Mutating a nanobody against an S1 motif protein

The target is an S1 motif domain-containing protein from a candidate division NC10 bacterium.

Target sequence: MSGVFEARGPDALMLVKHDAVPGFMDEMQSMALYAETPGLLDAADLRRGDRVRITVRQERDRLVAVEIQKIR

Starting nanobody, numbered sequentially along the chain: QVQLVESGGGSVQAGGSLRLSCAASGTTSNISVLGWFRQAPGKEREGVAALYVGTGKTYYADSVKGRFTVSLDNAKNTVYLQMNSLKPEDTALYYCAAIPRVRSPGGPPIQKVYWGQGTQVTVSA

Modelled complex:
Amino acid sequence: MSGVFEARGPDALMLVKHDAVPGFMDEMQSMALYAETPGLLDAADLRRGDRVRITVRQERDRLVAVEIQKIR
Amino acid sequence: QVQLVESGGGSVQAGGSLRLSCAASGTTSNISVLGWFRQAPGKEREGVAALYVGTGKTYYADSVKGRFTVSLDNAKNTVYLQMNSLKPEDTALYYCAAIPRVRSPGGPPIQKVYWGQGTQVTVSA
């Protein structure tokens, strides 16, 4: 998935506003992801407004970010 | 859909206390995390506290540990943020957030965060 980083929560929680997908999701919306490890989020060094591409896996009842890449 | 209404903000002197409330309504049975975020003028929105509904576990930003307490009243569908020993640096617009569980049987993979309108907290030196 791709989008714009909004905020870190406590622990491994992160908020991202996803890119709109015309014909499927026409509006950007905030969504919650959980970094697979705390170090993944720390190493990404994200700031609000950074554009990101995130590899996401669903684990039970949450979405997990397994890879985070800043994009320009 | 979930609707969140914050209350309890106001002005207080440094060292004072405030208790914020966030009343949740709508389809709240699917909520896995209830949390508080804040945003000061010119700064990034940051997570302050979170409560995991299923386990009751709580997590706090380092800047508020020992001073803030998040709690949930299930009977009222209301999450609270007790703020003690307030500092001028705590001045911000405080938002309640609700994060639903992700479910697989035909549901969308994208998890929408629900936000309240915010309540202002101002701490004077």

All structures and outcomes here are computed rather than measured, so every statement about binding is a prediction drawn from a modelled interface.

The first mutant carries p.Tyr59His, p.Arg103Met and p.Pro109Gln. In the starting nanobody, our initial template, Tyr59 of CDR2 rests against target Asp11, while Arg103 and Pro109 of CDR3 graze target Gln58 and Leu63, respectively. The mutations are predicted to be tolerated, without gain, and the template stays. The mutant cannot be placed reliably on the target, so its contacts are unknown.

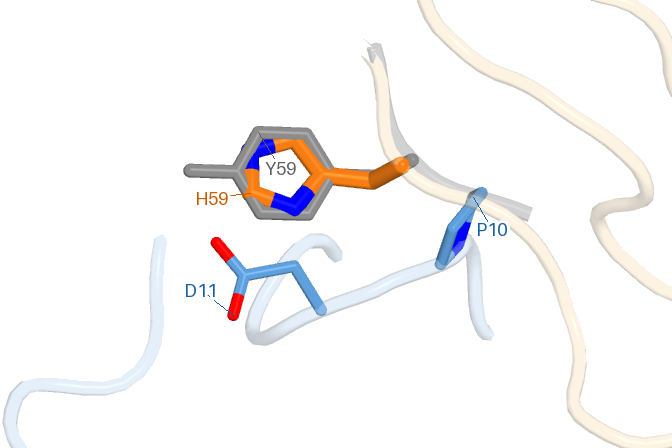
The p.Tyr59His site, with the old side chain in gray, the new one in orange, and target Pro10 and Asp11 in blue. Only one of the repeated predictions is pictured each time, with dashes for its possible hydrogen bonds; the description keeps to bonds found in a majority of the models.

Next, p.Pro105Leu and p.Pro108Leu replace two CDR3 prolines that make no lasting target contact. Predicted affinity rises, and this mutant becomes the template. Both leucines settle against target Phe24, as does binder Ile110. Covering this aromatic ring with nonpolar side chains probably helps, though neither leucine can be credited alone.

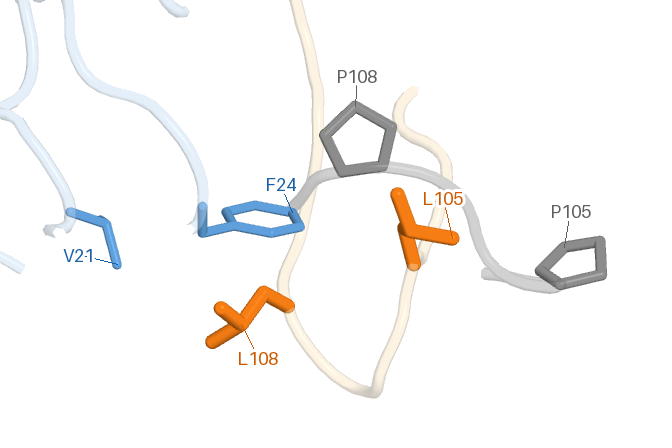
The p.Pro105Leu and p.Pro108Leu sites near target Val21 and Phe24, with the old binder overlaid on the new pose.

Also in CDR3 are p.Arg101Ser, p.Val102Phe and p.Val113Thr. Arg101 touches target Asp61, Val102 lies along target Asp61, Arg62 and Leu63, and Val113 meets target Ser30 and Met31. The modelled interaction gets weaker, and the template is kept. Phe102 retains its backbone hydrogen bond to target Asp61, but Ser101 hardly reaches that residue and Thr113 loses target Met31. Thinner packing may be the cause.

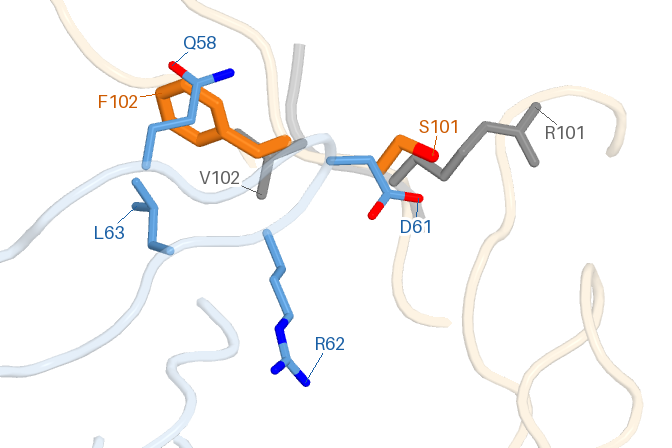
The p.Val102Phe and p.Arg101Ser sites with target Gln58, Asp61, Arg62 and Leu63.

Another mutant pairs p.Arg101Ser with p.Lys112Tyr, altering the CDR3 neighbours of target Asp61 and Gln29. It underperforms in silico and is dropped. Tyr112 keeps target Gln29 and adds Met31, while Ser101 again nearly loses target Asp61. Both serine mutants fare worse, suggesting that a long, positive side chain suits this acidic spot.

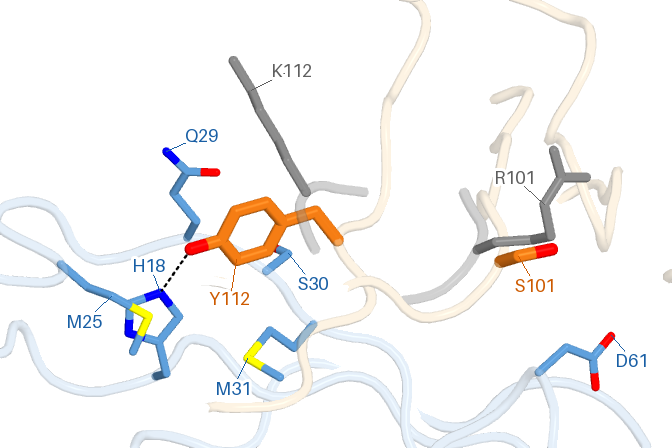
The p.Lys112Tyr and p.Arg101Ser sites with target Gln29, Met31 and Asp61.

The mutations p.Leu108Tyr, p.Ile110Phe and p.Val113Tyr put rings into CDR3, where Leu108 and Ile110 touch target Phe24 and Val113 touches target Ser30 and Met31. The modelled interaction gets stronger, and all three are carried forward. Tyr108 hydrogen-bonds to target His18, and Phe110 spreads over target His18, Met25 and Gln29 through Met31. Tyr113 adds target Leu15 and Ala32 and bonds to the target backbone at Val16. The larger side chains plausibly fill this surface better.

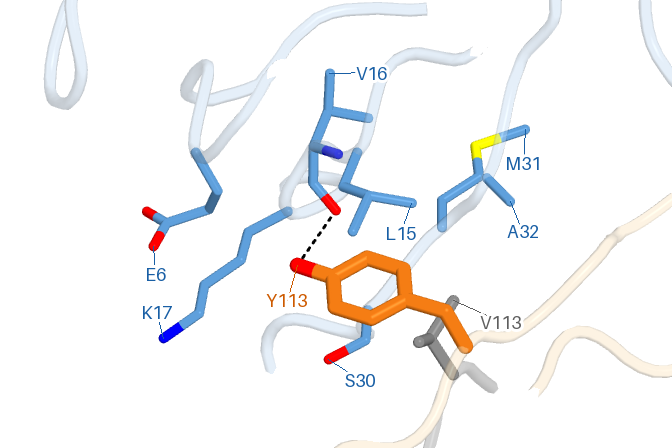
The p.Val113Tyr site among target Leu15, Val16, Ser30, Met31 and Ala32.

With p.Pro100Ala and p.Pro109Leu, CDR3 exchanges one proline that has no stable partner and another that leans on target Leu63. The pair is expected to help and joins the template. Ala100 still has no partner, but the Leu109 backbone bonds to target Gln58. Binder Arg101 forms a salt bridge with target Asp61, and binder Gln111 bonds to target Tyr34. Removing rigid prolines may let the loop settle.

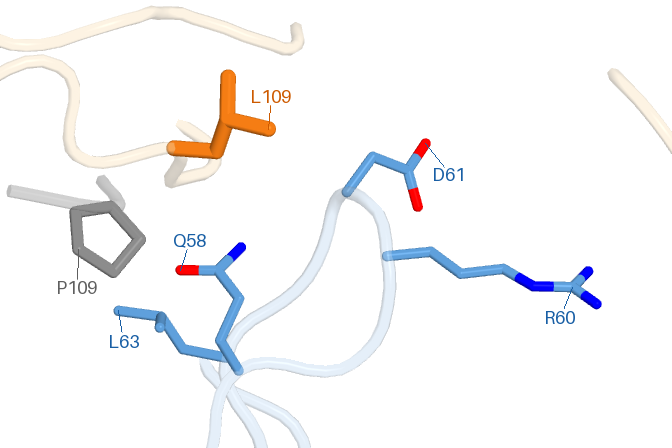
The p.Pro109Leu site beside target Gln58, Asp61 and Leu63.

Now come p.Leu105Ile, p.Gly106Glu and p.Tyr113Asp. In this template, Leu105 and Gly106 only brush target Phe24, whereas Tyr113 hydrogen-bonds to target Glu6 and covers Leu15, Ser30 and Met31. Predicted affinity falls sharply, and the template stands. No dependable structure emerges, but trading a ring for a negative charge near target Glu6 is a reasonable suspect.

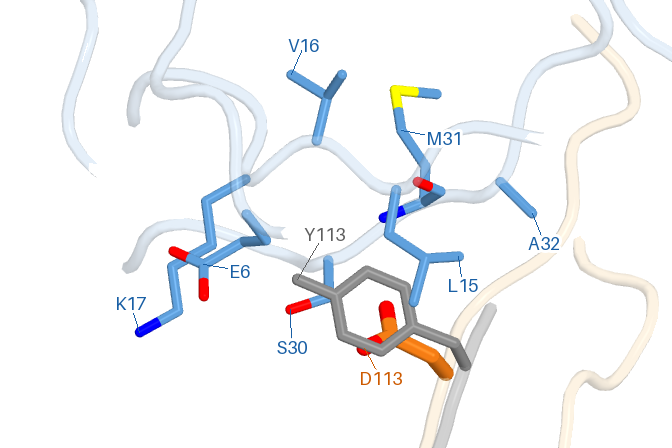
The p.Tyr113Asp site with target Glu6, Leu15, Ser30 and Met31.

The next mutant combines p.Val33Leu in CDR1 with p.Tyr108His. Val33 skims target Tyr34, and Tyr108 now lies against target Met25 and Leu63. Predicted affinity is about level, so the template is unchanged. Leu33 makes only glancing contacts, and His108 shifts to target Phe24, perhaps exchanging one modest contribution for another.

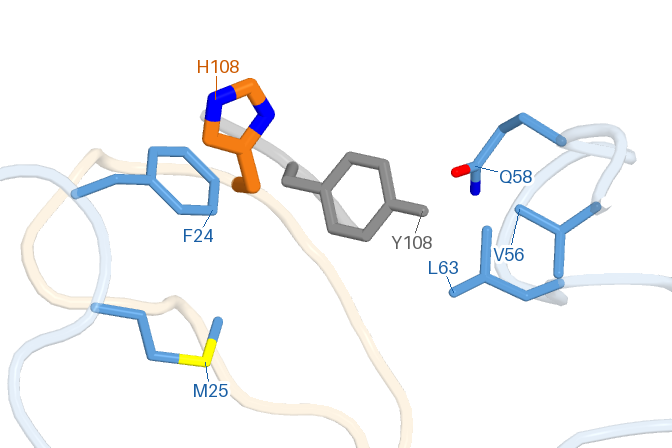
The p.Tyr108His site with target Phe24, Met25 and Leu63.

The set p.Ala50Tyr, p.Arg101Tyr and p.Lys112Leu alters a CDR2 alanine against target Pro10, the arginine paired with target Asp61, and a lysine loosely beside target Gln29 and Ser30. It is predicted to be very damaging and is discarded. Tyr50 bonds to target Asp11 and Leu112 reaches target Met31, but Tyr101 cannot form the salt bridge, and binder Tyr108 loses its packing. Those losses, or crowding at position 50, may outweigh the added contacts.

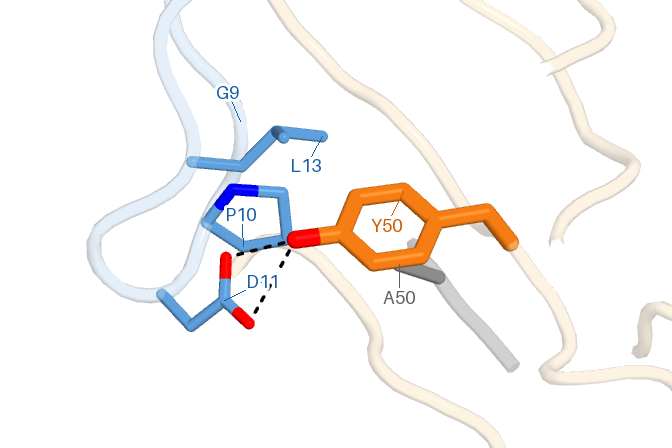
The p.Ala50Tyr site with target Gly9, Pro10, Asp11 and Leu13.

Each CDR changes with p.Ser32Val, p.Gly54Ser and p.Tyr108Asn. Ser32 grazes target Tyr34, Gly54 has no regular partner, and Tyr108 contacts target Met25 and Leu63. This mutant outperforms the template in silico and replaces it. Val32 just reaches target Asp61, while Ser54 and Asn108 engage nothing consistently, so the contacts do not explain the gain.

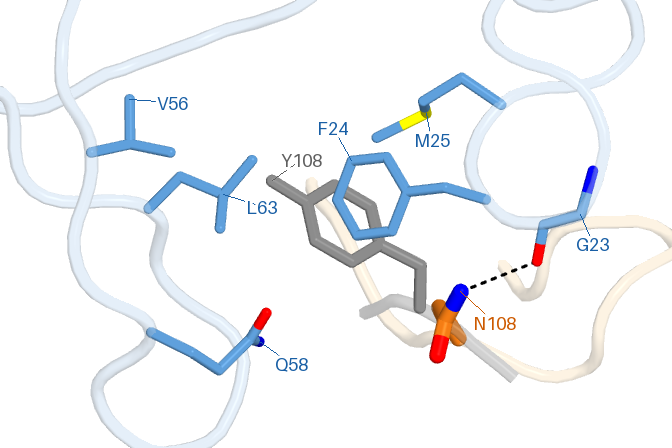
The p.Tyr108Asn site with target Phe24, Met25 and Leu63.

Consider next p.Tyr59Asp, p.Gly106Asp and p.Phe110Tyr. Tyr59 sits on target Pro10 and Asp11, Gly106 lacks a persistent contact, and Phe110 rests on target Met31. The combination is predicted to be advantageous and is adopted. Asp106 makes a backbone hydrogen bond with target Gly23 and, along with binder Ser104, contacts target Phe24. Tyr110 keeps target Met31. The closer fit of the loop may offset placing Asp59 near the similarly charged target Asp11.

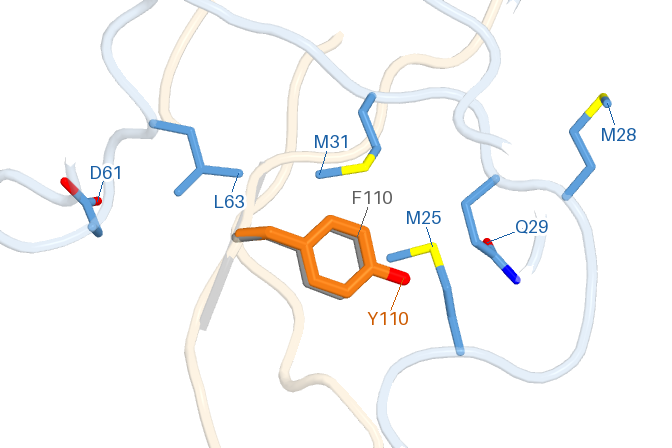
The p.Phe110Tyr site with target Met25, Gln29 and Met31.

Two tyrosines change in p.Tyr52Ser and p.Tyr113Phe. Tyr52 of CDR2 lies against target Tyr34, and Tyr113 hydrogen-bonds to target Glu6. The modelled interaction gets much weaker, and neither mutation is kept. Ser52 loses hold of the target. Phe113 preserves the packing but lacks the hydroxyl for target Glu6, which binder Trp115 also releases. Either site could contribute.

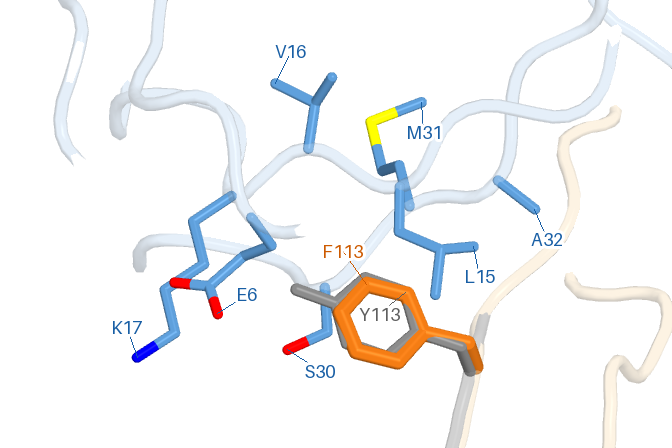
The p.Tyr113Phe site with target Glu6, Leu15 and Met31.

The mutation p.Tyr113Phe returns alongside p.Leu105Thr. Tyr113 has its bond to target Glu6, and Leu105 now nestles among target Gly23, Phe24 and Asp26, with a backbone bond to Phe24. This pair is expected to hurt and is set aside. Thr105 retains only a faint contact with target Phe24, and Phe113 again lacks the side-chain bond, so two anchors probably loosen together.

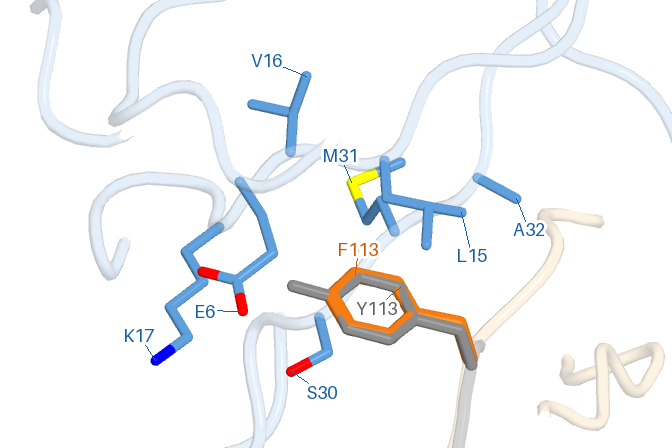
The p.Tyr113Phe site with target Glu6, Ser30 and Ala32.

Another mutant brings together p.Tyr52Glu, p.Leu105Met and p.Lys112Gly. Tyr52 contacts target Tyr34, Leu105 holds the target's Phe24 loop, and Lys112 skirts target Gln29 and Ser30. Predicted affinity falls steeply, leaving the template in place. Glu52 finds a salt bridge with target Arg62, but Met105 scarcely meets the loop and binder Tyr113 loses its backbone bond to target Ser30. A flexible glycine next door may unsettle that pairing.

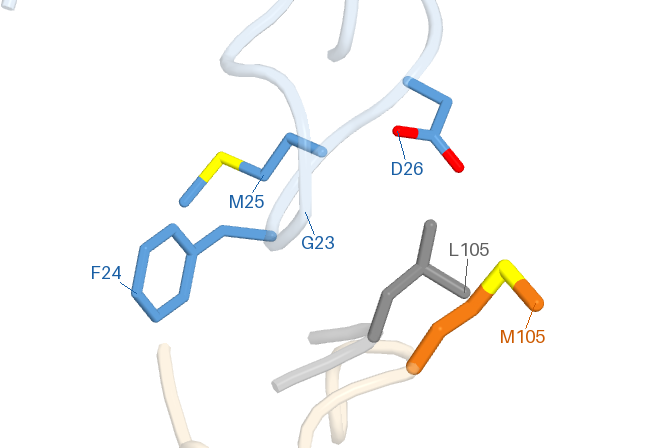
The p.Leu105Met site with target Gly23, Phe24, Met25 and Asp26.

The mutations p.Tyr52Phe, p.Asp59Glu and p.Tyr113Pro affect the partners of target Tyr34, Asp11 and Glu6, respectively. The mutant underperforms in silico and is not retained. Phe52 and Glu59 keep their predecessors' contacts, whereas Pro113 loses the bonds to target Glu6 and Ser30. Proline has neither a hydroxyl nor a backbone amide hydrogen, making it the likeliest cause.

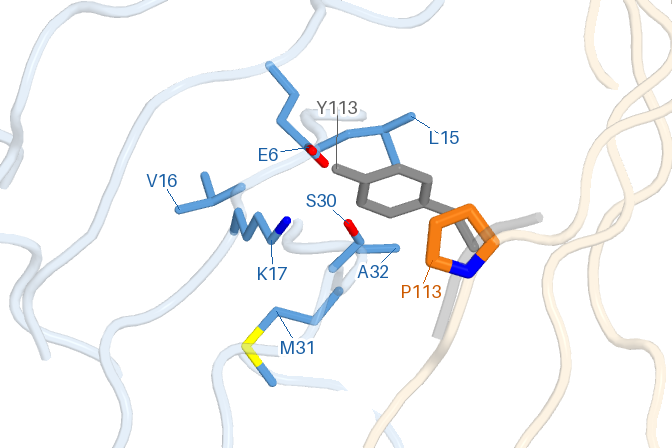
The p.Tyr113Pro site with target Glu6, Leu15, Ser30 and Met31.

Two leucines enter CDR3 through p.Ile99Leu and p.Lys112Leu. Ile99 fits against target Leu13 and Ala32, while Lys112 lightly meets target Gln29 and Ser30. The pair is predicted to be highly damaging, and the template stays. Without a trustworthy placement the reason is unclear, though every mutant that replaces Lys112 has fared worse.

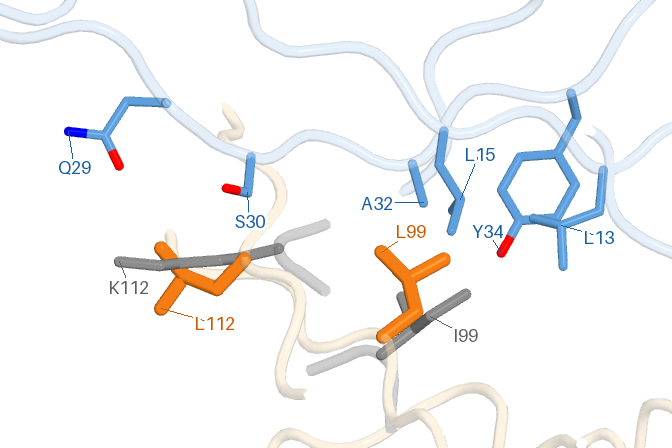
The p.Ile99Leu and p.Lys112Leu sites overlaid on the template's pose, near target Leu13, Gln29, Ser30 and Ala32.

The pairing of p.Leu105Ile with p.Tyr113Phe revisits the residues that hold the target's Phe24 loop and Glu6. The modelled interaction gets weaker, so both mutations are dropped. Ile105 makes no sustained contact, and Phe113 again misses the bond to target Glu6. Isoleucine is about as nonpolar as leucine, which hints that shape matters at position 105.

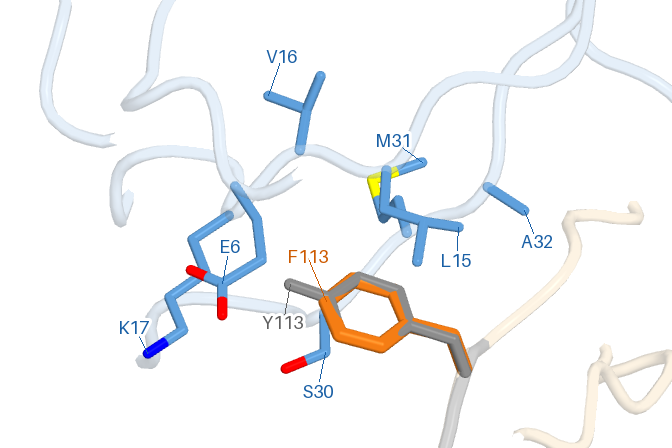
The p.Tyr113Phe site with target Glu6, Leu15 and Ser30.

Next, p.Tyr52Arg accompanies two reversions, p.Asp59Tyr and p.Leu109Pro. Tyr52 touches target Tyr34, Asp59 target Asp11, and Leu109 target Gln58 and Asp61. Predicted affinity falls, and the template holds. Tyr59 removes one pairing of like charges, but Arg52 creates another with target Arg62, and Pro109 loses target Asp61. The new repulsion and reduced packing may be responsible.

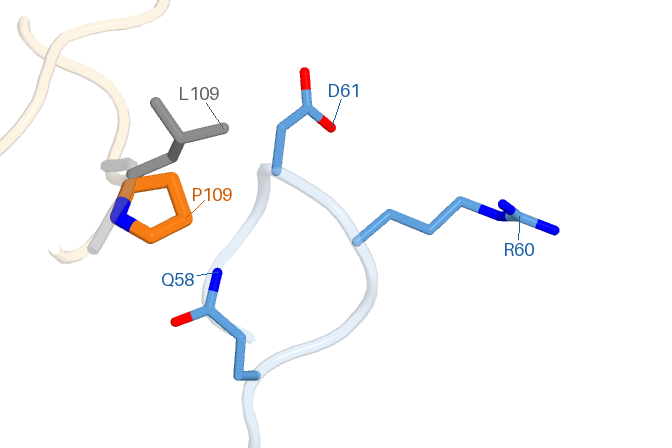
The p.Leu109Pro site with target Gln58, Arg60 and Asp61.

Within CDR3, p.Asp106Leu, p.Leu109His and p.Gln111Tyr replace residues that all make hydrogen bonds: Asp106 to target Gly23, Leu109 to target Gln58, and Gln111 to target Ala32, Tyr34 and Asp61. The mutations are expected to hurt greatly and are rejected. Leu106 and His109 lose their bonds. Tyr111 leaves target Tyr34 to lie along target Asp61 through Leu63, and binder Arg101 loses its salt bridge, possibly displaced by the ring.

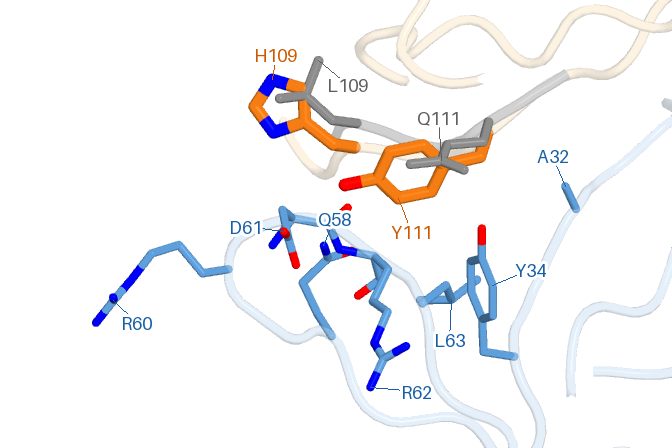
The p.Gln111Tyr and p.Leu109His sites with target Tyr34, Gln58, Asp61 and Arg62.

The best design overall is the template formed by adding p.Tyr59Asp, p.Gly106Asp and p.Phe110Tyr, which far outperforms the starting nanobody in silico. Relative to the start, it carries p.Ser32Val, p.Gly54Ser, p.Tyr59Asp, p.Pro100Ala, p.Pro105Leu, p.Gly106Asp, p.Pro108Asn, p.Pro109Leu, p.Ile110Tyr and p.Val113Tyr, and its interface is modelled with confidence.

Final sequence: QVQLVESGGGSVQAGGSLRLSCAASGTTSNIVVLGWFRQAPGKEREGVAALYVSTGKTDYADSVKGRFTVSLDNAKNTVYLQMNSLKPEDTALYYCAAIARVRSLDGNLYQKYYWGQGTQVTVSA

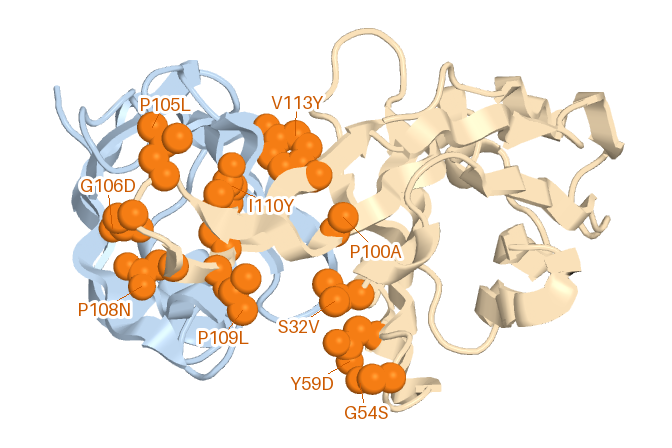
The whole final complex, with the target in pale blue, the binder in pale orange and side chains that differ from the start as orange spheres.

Against this target, the predictions favor a CDR3 that combines backbone hydrogen bonds with well-fitted side chains. They point to tyrosine at 113, with its ring on target Leu15 and Met31 and its hydroxyl toward Glu6, an aromatic residue at 110 over target Met31, and leucine at 105 against target Phe24, supported by binder Asp106. They also favor Arg101 and Leu109 beside target Asp61, a slender, polar Gln111, and an aromatic residue at 52 against target Tyr34. Beneath these lie contacts kept from the start: binder Phe37 and Trp115 on target Leu15, Ile99 on target Leu13, small Ala50 on target Pro10, and Glu44 and Gly47 bonding to the target backbone.

The predictions disfavor removing the ring, hydroxyl or backbone amide hydrogen at binder position 113, putting small or charged residues at 52, and replacing Arg101, Leu105 or Lys112. Positions 59 and 108 appear more forgiving. Because the mutations come in groups, each of these preferences remains an inference.